Side-chain edits at the interface between an antibody Fv and a DUF551 protein

The target is a DUF551 domain-containing protein, or possibly one domain of it: MERNIDMGQTVEEAAHFFAESRSSGSALPAYYHGFIAGAEWQAKQSPWISVEERLPECNTEVVIYHEYRFYVGFMYYSMKSIWWRVNEDERTDMIVSEYDFWMPIPDLGE

The starting binder is an antibody Fv with these heavy and light variable domains: VH: EVQLVQSGAEVKKPGASVKVSCKASGYSISRSVIHWVRQAPGQGLEWMGRIIVRRGRTNYAQKFQGRVTMTRDTSISTAYMELSRLRSDDTAVYYCARYWLKYWGQGTLVTVSS VL: QSVLTQPPSVSEAPRQRVTISCSGSSSNIGSNKVHWYQQLPGKAPKLLIYYDFIRNAGVSDRFSGSKSGTSASLAISGLQSEDEADYYCAAGDNGGTITVFGGGTKLTVL

Computed backbone of the complex, before any changes:
């Protein structure tokens, strides 16, 4: 991740670059605003995955939303239920609820 | 208790369409995956497809591709299955189900006859 | 034809044990979780076993599930007349979602 120290392009700078690369003159504003709208739509998409939609791989650390709180932990199975194991120091186990969400640990660089 | 309540029985003629509703009681379906399963008289369960409600994404069994449309209206916690160009062999009880088919609706009989 | 193969019927005496088989392939049972459903006459199906072996809440421990390779089994011990029903296996595709049912097995308790 050699480029993670640069703040990178703002969405407005990227939209301007995209619009200029695709058009000139009277079409440029449409391309610019289309890019902005797409980027804003994408930013509003939740990265969270409901447990009803898909479960994470067992024993893979994820971010968990359970009963109005956030945790980091992993899933495992027993004969009676599917569980979250969180808080490794205290070893807290919680039954996976149908209302739970999870997401992969964000990749902050290599 | 979560309940899925389906619309009432329907009688249709060949070539028509039917739209079955499935309303969740006691929660919002926004985070649900709603499956549709049918069962012809005296026969087994047949998976038709699903909708991931939050994303609006559908997957249909190949047999129904082109004839089935699954939609939802999260404001009233309701999912829909529409089957077009009905044939007599579409006569069946149509179920909605969620949460790895743990919760089932009561079923909707659709009869297709001339 | 059903991708998952079940015997059309099985029968056994009261208080005995019966096993219902479900044969599939590497693309379904071999790579995904198996679920089992009981259907009483005139009723919607009821989840018995999910994720190969986990009993649903309220299901008697007389019911158990197992999987080996591309085959799965539902075992019912201590058979009772109330166990007479149709039994279906189901399996998902990639991602754990159910997409296929077995043809069903009618259980008769003699």
């Amino acid at each position: 991740m050699e480029r993670n120290i640069d703040m990178g392009q703002t969405v407005e700078e990227a939209a301007h670059f995209f619009a200029e690369s695709r058009s000139s003159g009277s079409a440029l504003p449409a391309y610019y605003h289309g890019f902005i709208a797409g980027a804003e739509w994408q930013a509003k998409q939740s990265p969270w995955i409901s447990v009803e939609e898909r479960l994470p791989e067992c024993n893979t650390e994820v971010v968990i939303y359970h009963e109005y709180r956030f945790y980091v932990g992993f899933m495992y199975y027993s004969m009676k239920s599917i569980w979250w194991r969180v808080n490794e120091d205290e070893r807290t186990d919680m039954i996976v609820s149908e209302y739970d969400f999870w997401m992969p640990i964000p990749d902050l660089g290599e | 208790e979560v309940q899925l309540v389906q619309s009432g029985a329907e009688v249709k003629k060949p070539g028509a369409s039917v739209k079955v509703s499935c309303k969740a009681s006691g929660y919002s379906i926004s985070r649900s995956v709603i499956h549709w399963v049918r069962q012809a008289p005296g026969q087994g369960l047949e998976w038709m497809g699903r909708i991931i409600v939050r994303r609006g994404r559908t997957n249909y069994a190949q047999k129904f591709q082109g004839r089935v449309t699954m939609t939802r209206d999260t404001s009233i916690s309701t999912a829909y299955m529409e089957l077009s160009r009905l044939r007599s062999d579409d006569t069946a009880v149509y179920y909605c189900a969620r949460y790895w088919l743990k919760y089932w609706g009561q079923g909707t009989l659709v009869t297709v006859s001339s | 034809q059903s991708v998952l193969t079940q015997p059309p019927s099985v029968s056994e005496a009261p208080r005995q044990r019966v096993t219902i088989s479900c044969s599939g392939s590497s693309s379904n049972i071999g790579s995904n979780k198996v679920h089992w459903y009981q259907q009483l006459p005139g009723k919607a199906p009821k989840l018995l076993i999910y994720y190969d072996f986990i009993r649903n809440a309220g299901v008697s421990d007389r019911f158990s599930g197992s999987k080996s390779g591309t085959s799965a089994s539902l075992a019912i011990s201590g058979l009772q007349s109330e166990d007479e029903a149709d039994y279906y296996c189901a399996a998902g595709d990639n991602g754990g979602t159910i997409t296929v049912f077995g043809g069903g097995t009618k259980l008769t308790v003699l």

Numbering is sequential along each chain. Binder residues are labelled heavy or light, and unlabelled residues belong to the target. All structures and binding outcomes here are computed predictions, with no experiment behind them.

The site consists mostly of loops, with Y77, I82 and F101 contributed by strands. The heavy chain faces the acidic E52, E53 and E98, the backbone of W48, and the aromatic Y99 and F101. The light chain, chiefly through CDR-L2, covers a more hydrophobic patch formed by L55 and the stretch from Y77 to I82. Each step modifies the current lead, initially the starting binder, and is judged against it.

The first step combines heavy Y99H in CDR-H3 with light Y50M in the framework. Heavy Y99 rests against E52 and E98 and hydrogen-bonds to E52 through its backbone, while light Y50 touches I82. The modelled interaction gets weaker, and the edits are dropped. The variant cannot be placed reliably, so its contacts are unknown; losing the broad surface of either tyrosine could be responsible.

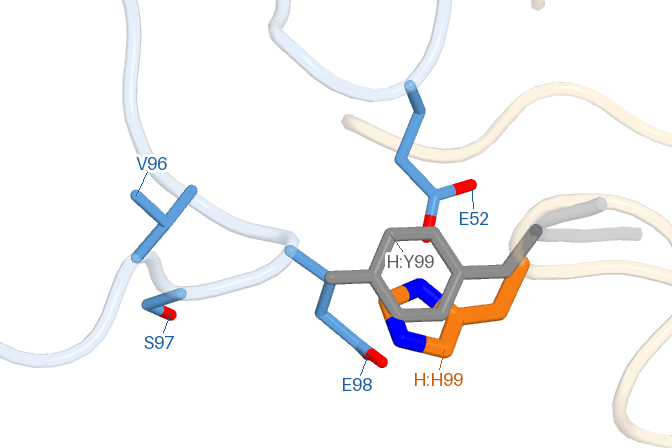
Heavy Y99H near E52 and E98, with the old side chain gray, the new one orange and target residues blue, as in all close-ups. Throughout, dashed lines are the polar contacts of just the one model drawn; some don't hold up in repeat predictions, and the text doesn't count them.

Step two makes light Y51L and light R55I in CDR-L2. The tyrosine lies against L55, Y77 and I82, whereas the arginine only grazes M79 and K80. This variant is predicted to bind more tightly and becomes the current lead. Light L51 keeps the same partners, and light I55 forms a backbone-to-backbone hydrogen bond with M79, although heavy R31 stops packing against Y99 and heavy Y103 loses its hydrogen bond to E98. Aliphatic side chains may seat the loop better on the hydrophobic patch, but neither edit can be credited alone.

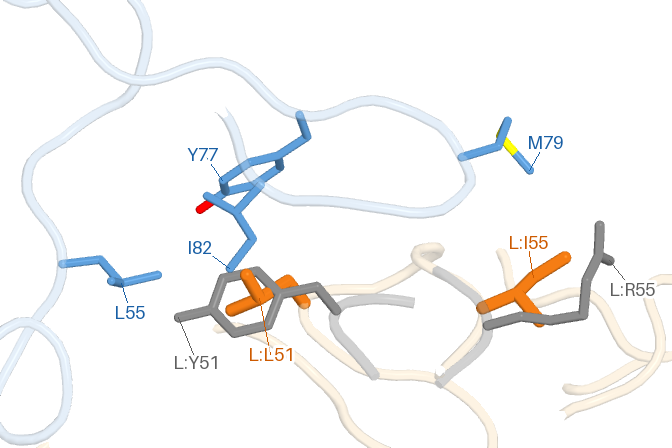
Light Y51L and light R55I beside L55, Y77, M79 and I82.

Step three pairs heavy Y103S, at a CDR-H3 tyrosine now scarcely reaching E98, with light F53L, at a CDR-L2 ring lying against Y77 and M79. Predicted binding is much weaker, and the current lead stands. No dependable pose emerges. Leucine may cover that surface less well than a flat ring, though the heavy edit could also contribute.

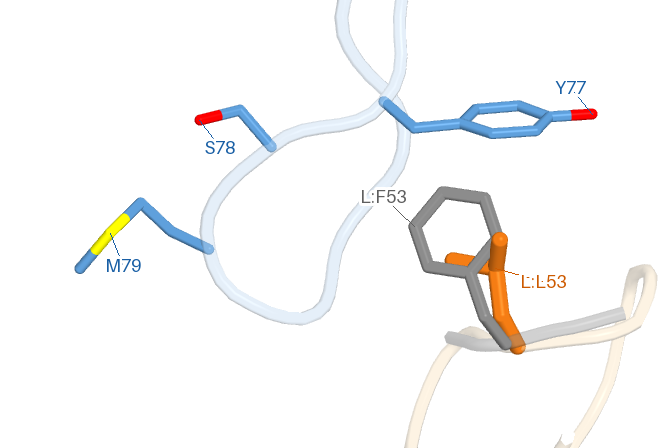
Light F53L with Y77, S78 and M79.

Step four tests heavy I52Y and light I54L. In CDR-H2, heavy I52 contacts E53; in CDR-L2, light I54 sits against Y77, K80 and S81. The modelled interaction weakens greatly, so neither edit is kept. The new contacts are uncertain, but one or both positions may need the compact, beta-branched shape of isoleucine.

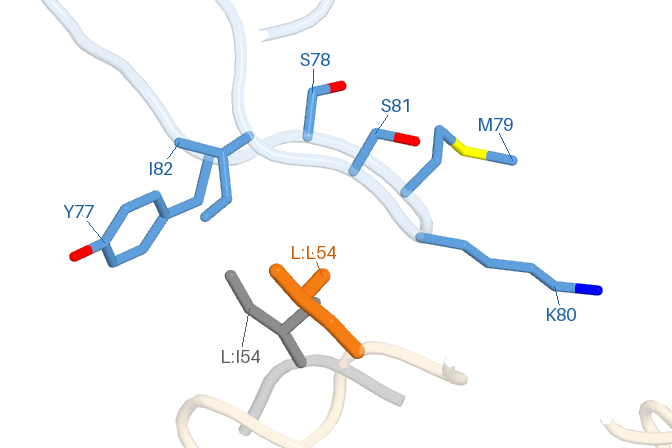
Light I54L along the target stretch from Y77 to I82.

In step five, heavy I52F replaces the isoleucine beside E53, and heavy Y99K replaces the tyrosine against E52 and E98. The design is predicted to bind more weakly and is set aside. Its pose shifts: heavy F52 meets S50, heavy K99 forms a salt bridge with E98, and heavy R50 gains one with E53. Heavy R31 now leans on Y99 but loses its hydrogen bond there and its contact with F101, while the heavy V33 backbone releases E52. The added charge pairs apparently fail to repay this displacement.

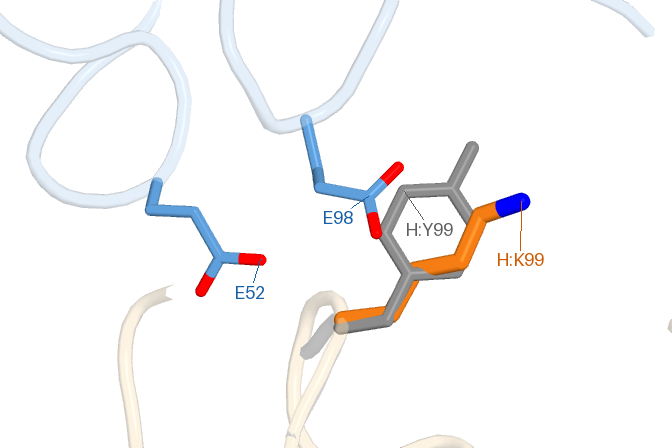
Heavy Y99K near E52 and E98, with the old binder laid onto the new pose.

Step six alters CDR-H1 with heavy Y27K and heavy R31L. The tyrosine just brushes Y99, while the arginine hydrogen-bonds to the Y99 backbone and lies against F101. Much weaker binding is predicted, and both edits are discarded. The pose is unresolved, but a leucine side chain cannot donate a hydrogen bond, which may explain part of the loss.

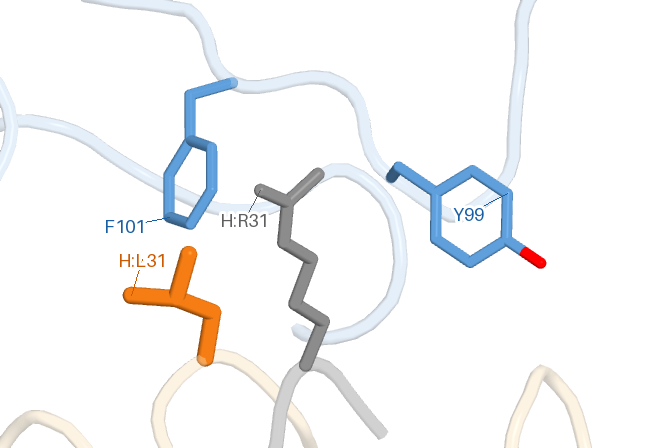
Heavy R31L beside Y99 and F101.

Step seven introduces heavy I52L, next to E53, and light I54F, where isoleucine touches Y77, K80 and S81. The modelled interaction gets far weaker, leaving the current lead in place. No trustworthy placement is found. Every replacement of these isoleucines has accompanied a loss, suggesting a close steric fit, although none was tested alone.

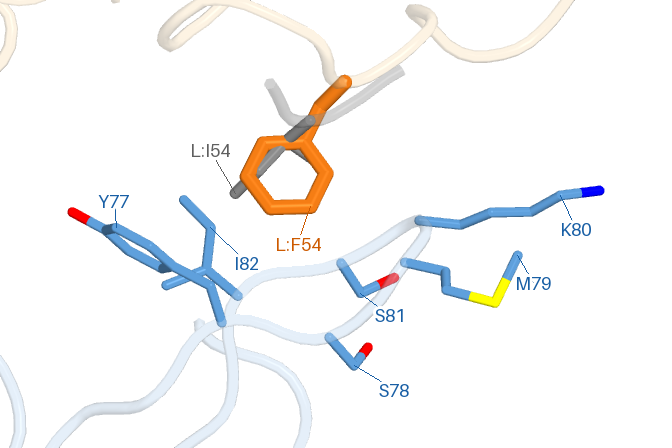
Light I54F among Y77, K80, S81 and their neighbours.

Step eight joins heavy R55Y in CDR-H2 to light S31N in CDR-L1. The arginine packs and forms a salt bridge with E53 and hydrogen-bonds to the W48 backbone; the serine has no persistent target contact. The variant is expected to bind much more weakly and is dropped. Its contacts cannot be assigned, but removing a positive charge beside E53 seems the likelier cause.

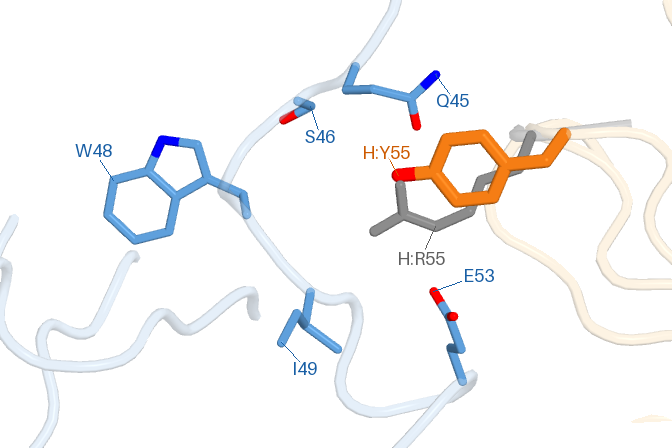
Heavy R55Y near S46, W48, I49 and E53.

Step nine is a single CDR-H2 edit, heavy R54M. In the current lead this arginine also bonds to the W48 backbone and pairs with E53, besides resting on F101. Predicted binding weakens sharply, and the arginine stays. Methionine is similarly long and flexible, yet gives no reliable pose, which suggests that this position depends on the charge and hydrogen bonding of the guanidinium group.

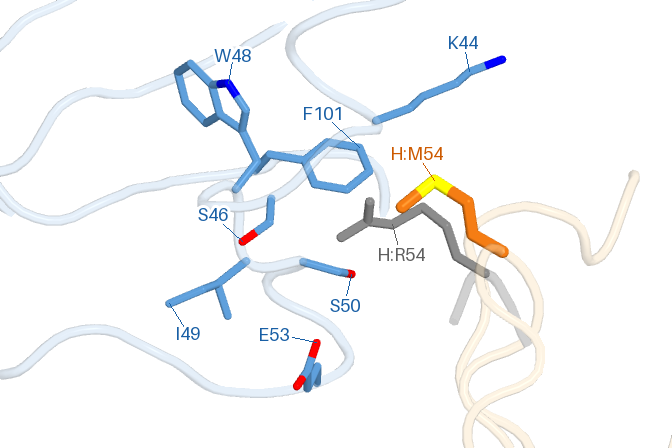
Heavy R54M with W48, E53, F101 and nearby target residues.

Step ten makes heavy Y27I and heavy S32F, at CDR-H1 positions in only glancing contact with Y99 and E52, respectively. The modelled interaction gets stronger, and both edits enter the current lead. Heavy I27 now packs against Y99 and heavy F32 against E52, while heavy Y103 recovers its hydrogen bond to E98. The pair probably fills loosely occupied space; even a glutamate offers methylene groups for a ring to rest on.

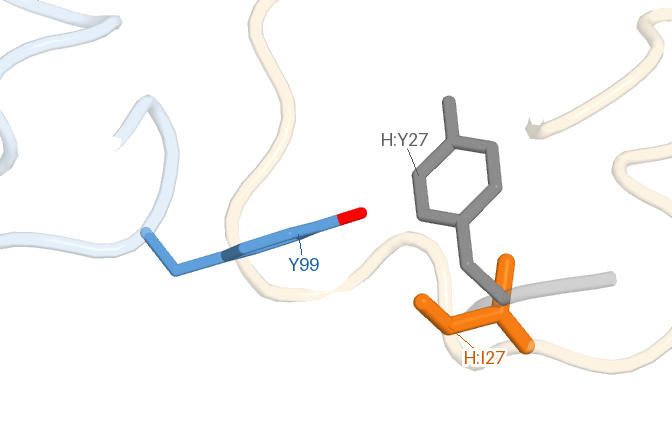
Heavy Y27I beside target Y99.

Step eleven applies light Y50R to the framework tyrosine touching I82. Predicted binding is essentially unchanged, and the edit is not adopted. The arginine still contacts I82, while heavy W100 leaves that residue, meets E52 and E53, and hydrogen-bonds to the V51 backbone. These gains and losses may roughly cancel.

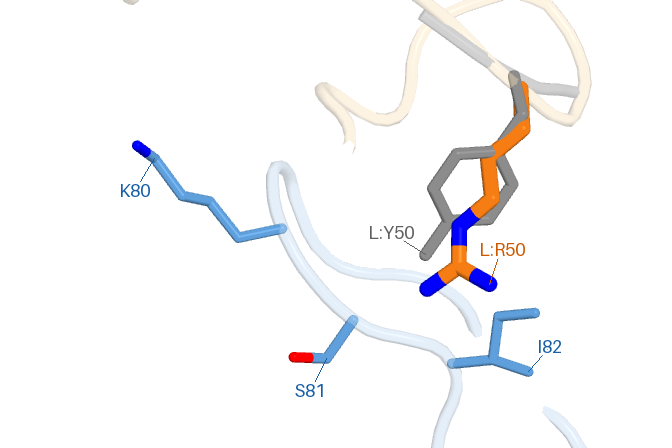
Light Y50R with K80, S81 and I82.

Step twelve tests heavy V33R in CDR-H1, where valine nestles against E52 and E53 and its backbone hydrogen-bonds to E52. The design is predicted to bind far more weakly and is rejected. It has no well-defined pose. Although the neighbouring acids should attract arginine, there may be too little room for it without disturbing the backbone bond.

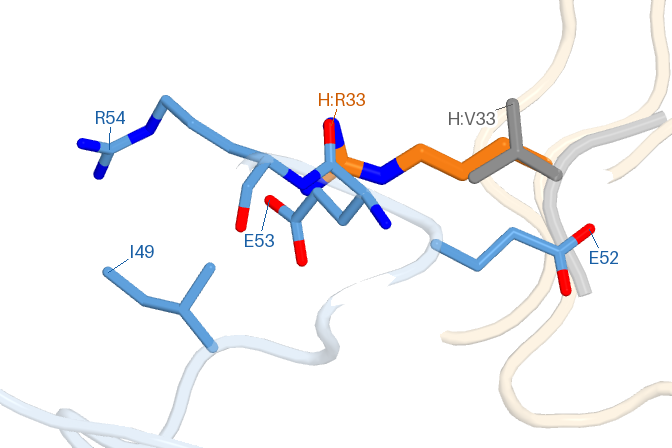
Heavy V33R near E52 and E53, with the variant laid onto the earlier design's pose.

Step thirteen combines heavy R55Y with light F53D, replacing the arginine that engages W48 and E53 and the ring that covers Y77 and M79. The modelled interaction becomes much weaker, and the current lead is retained. With no credible pose, the cause cannot be apportioned: one edit removes a salt bridge, and the other puts a carboxylate against a hydrophobic surface.

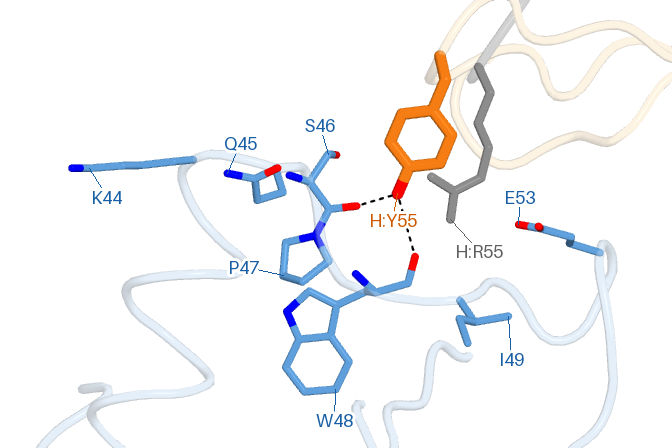
Heavy R55Y beside E53 and the target stretch from K44 to I49.

Step fourteen restores starting residues through heavy F32S and light L51Y. The phenylalanine contacts E52, and the leucine contacts L55, Y77 and I82. Binding is predicted to be weaker, so the reversions are dropped. Heavy S32 hardly reaches E52, and light Y51 loses I82, which light I54 picks up. At least one of heavy F32 and light L51 therefore appears to matter.

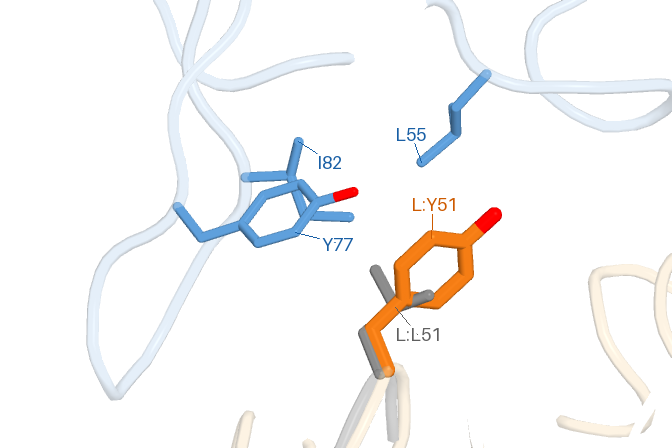
Light L51Y with L55, Y77 and I82.

Step fifteen brings together heavy F32D, at the ring against E52, and light T97K, at a CDR-L3 position without steady target contact. The computed interaction gets far weaker, and neither edit is carried forward. The bound arrangement is uncertain, but repulsion between the new aspartate and E52 is a plausible cause.

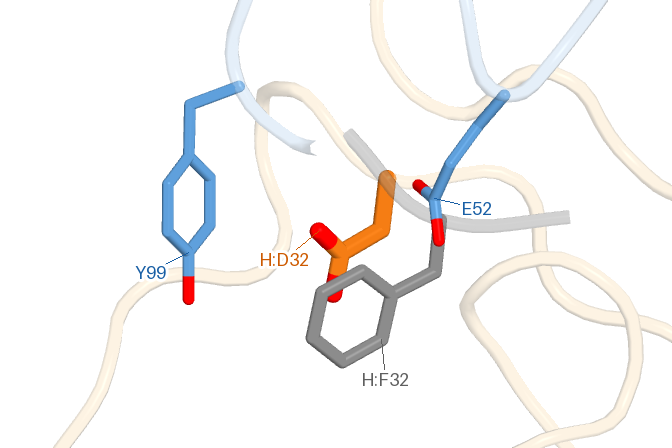
Heavy F32D near E52 and Y99.

Step sixteen makes heavy R31E and heavy F32W, where the arginine currently lies against Y99 and F101 and the phenylalanine against E52. This variant is predicted to bind much more weakly and is discarded. Heavy E31 retains only F101, while heavy W32 still touches E52. Elsewhere, heavy I27 loses Y99 and heavy R54 loses its salt bridge with E53. Charge reversal near an acidic surface, the larger ring, or both may unsettle the neighbouring loops.

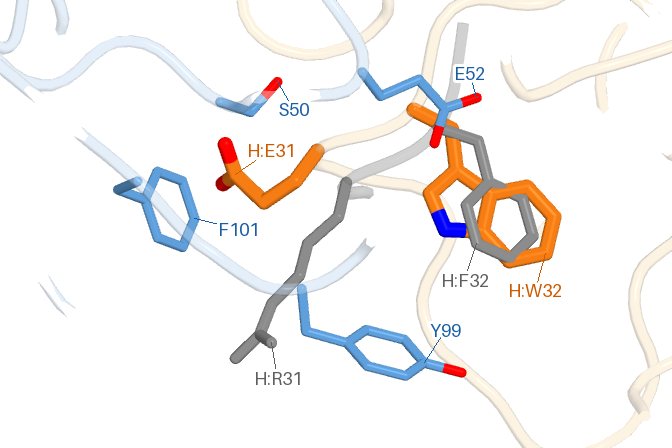
Heavy R31E and heavy F32W with S50, E52, Y99 and F101.

Step seventeen introduces heavy W100M in CDR-H3, where tryptophan rests on L55 and I82. The modelled interaction gets stronger, and the variant becomes the current lead. Methionine only skims I82, so the contacts do not explain the gain. Relief of crowding by the rigid indole is one possibility.

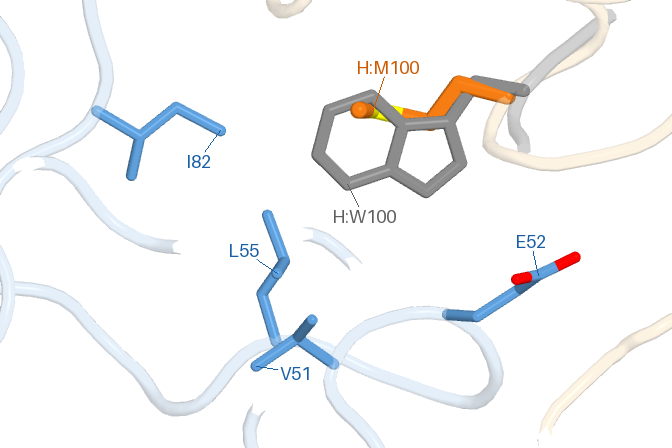
Heavy W100M near V51, E52, L55 and I82.

The best design overall thus carries heavy Y27I, heavy S32F, heavy W100M, light Y51L and light R55I. It is predicted to bind far more tightly than the starting binder, with moderate confidence in the modelled interface.

Its sequence is: VH: EVQLVQSGAEVKKPGASVKVSCKASGISISRFVIHWVRQAPGQGLEWMGRIIVRRGRTNYAQKFQGRVTMTRDTSISTAYMELSRLRSDDTAVYYCARYMLKYWGQGTLVTVSS VL: QSVLTQPPSVSEAPRQRVTISCSGSSSNIGSNKVHWYQQLPGKAPKLLIYLDFIINAGVSDRFSGSKSGTSASLAISGLQSEDEADYYCAAGDNGGTITVFGGGTKLTVL

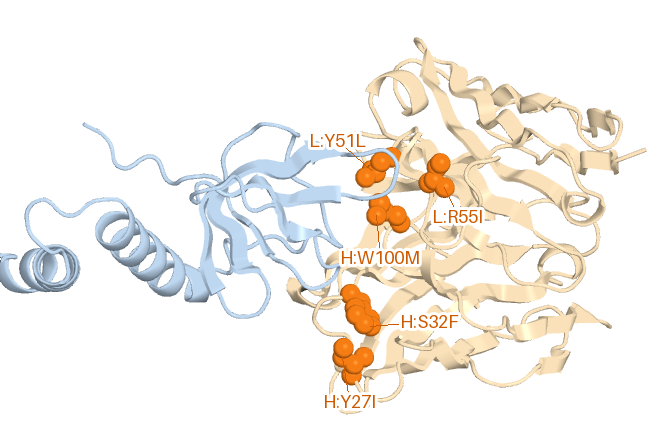
The whole final complex, with the target pale blue, the binder pale orange and side chains that differ from the start as orange spheres.

On the acidic side of this target, the predictions favor arginine at particular positions: heavy R54 and heavy R55 for E53 and the W48 backbone, heavy R31 for Y99 and F101, and the unedited heavy R98 for E52 and E98. Of these, only heavy R54 was tested alone. Around them, the preferred side chains are compact and branched at heavy I27, heavy V33 and heavy I52, and aromatic at heavy F32, heavy Y99 and heavy Y103. Methionine is favored over tryptophan at heavy position 100.

On the hydrophobic patch, the predictions favor a nonpolar CDR-L2, with light L51, light F53 and light I54 gathered around Y77 and the light I55 backbone bonded to M79; light position 50 accepts tyrosine or arginine. They argue against arginine at heavy position 33 and against removing the CDR-H2 arginines. Less directly, since the evidence comes from paired edits, they also discourage acidic residues in CDR-H1 or at light position 53, and any reshaping of heavy I52 or light I54.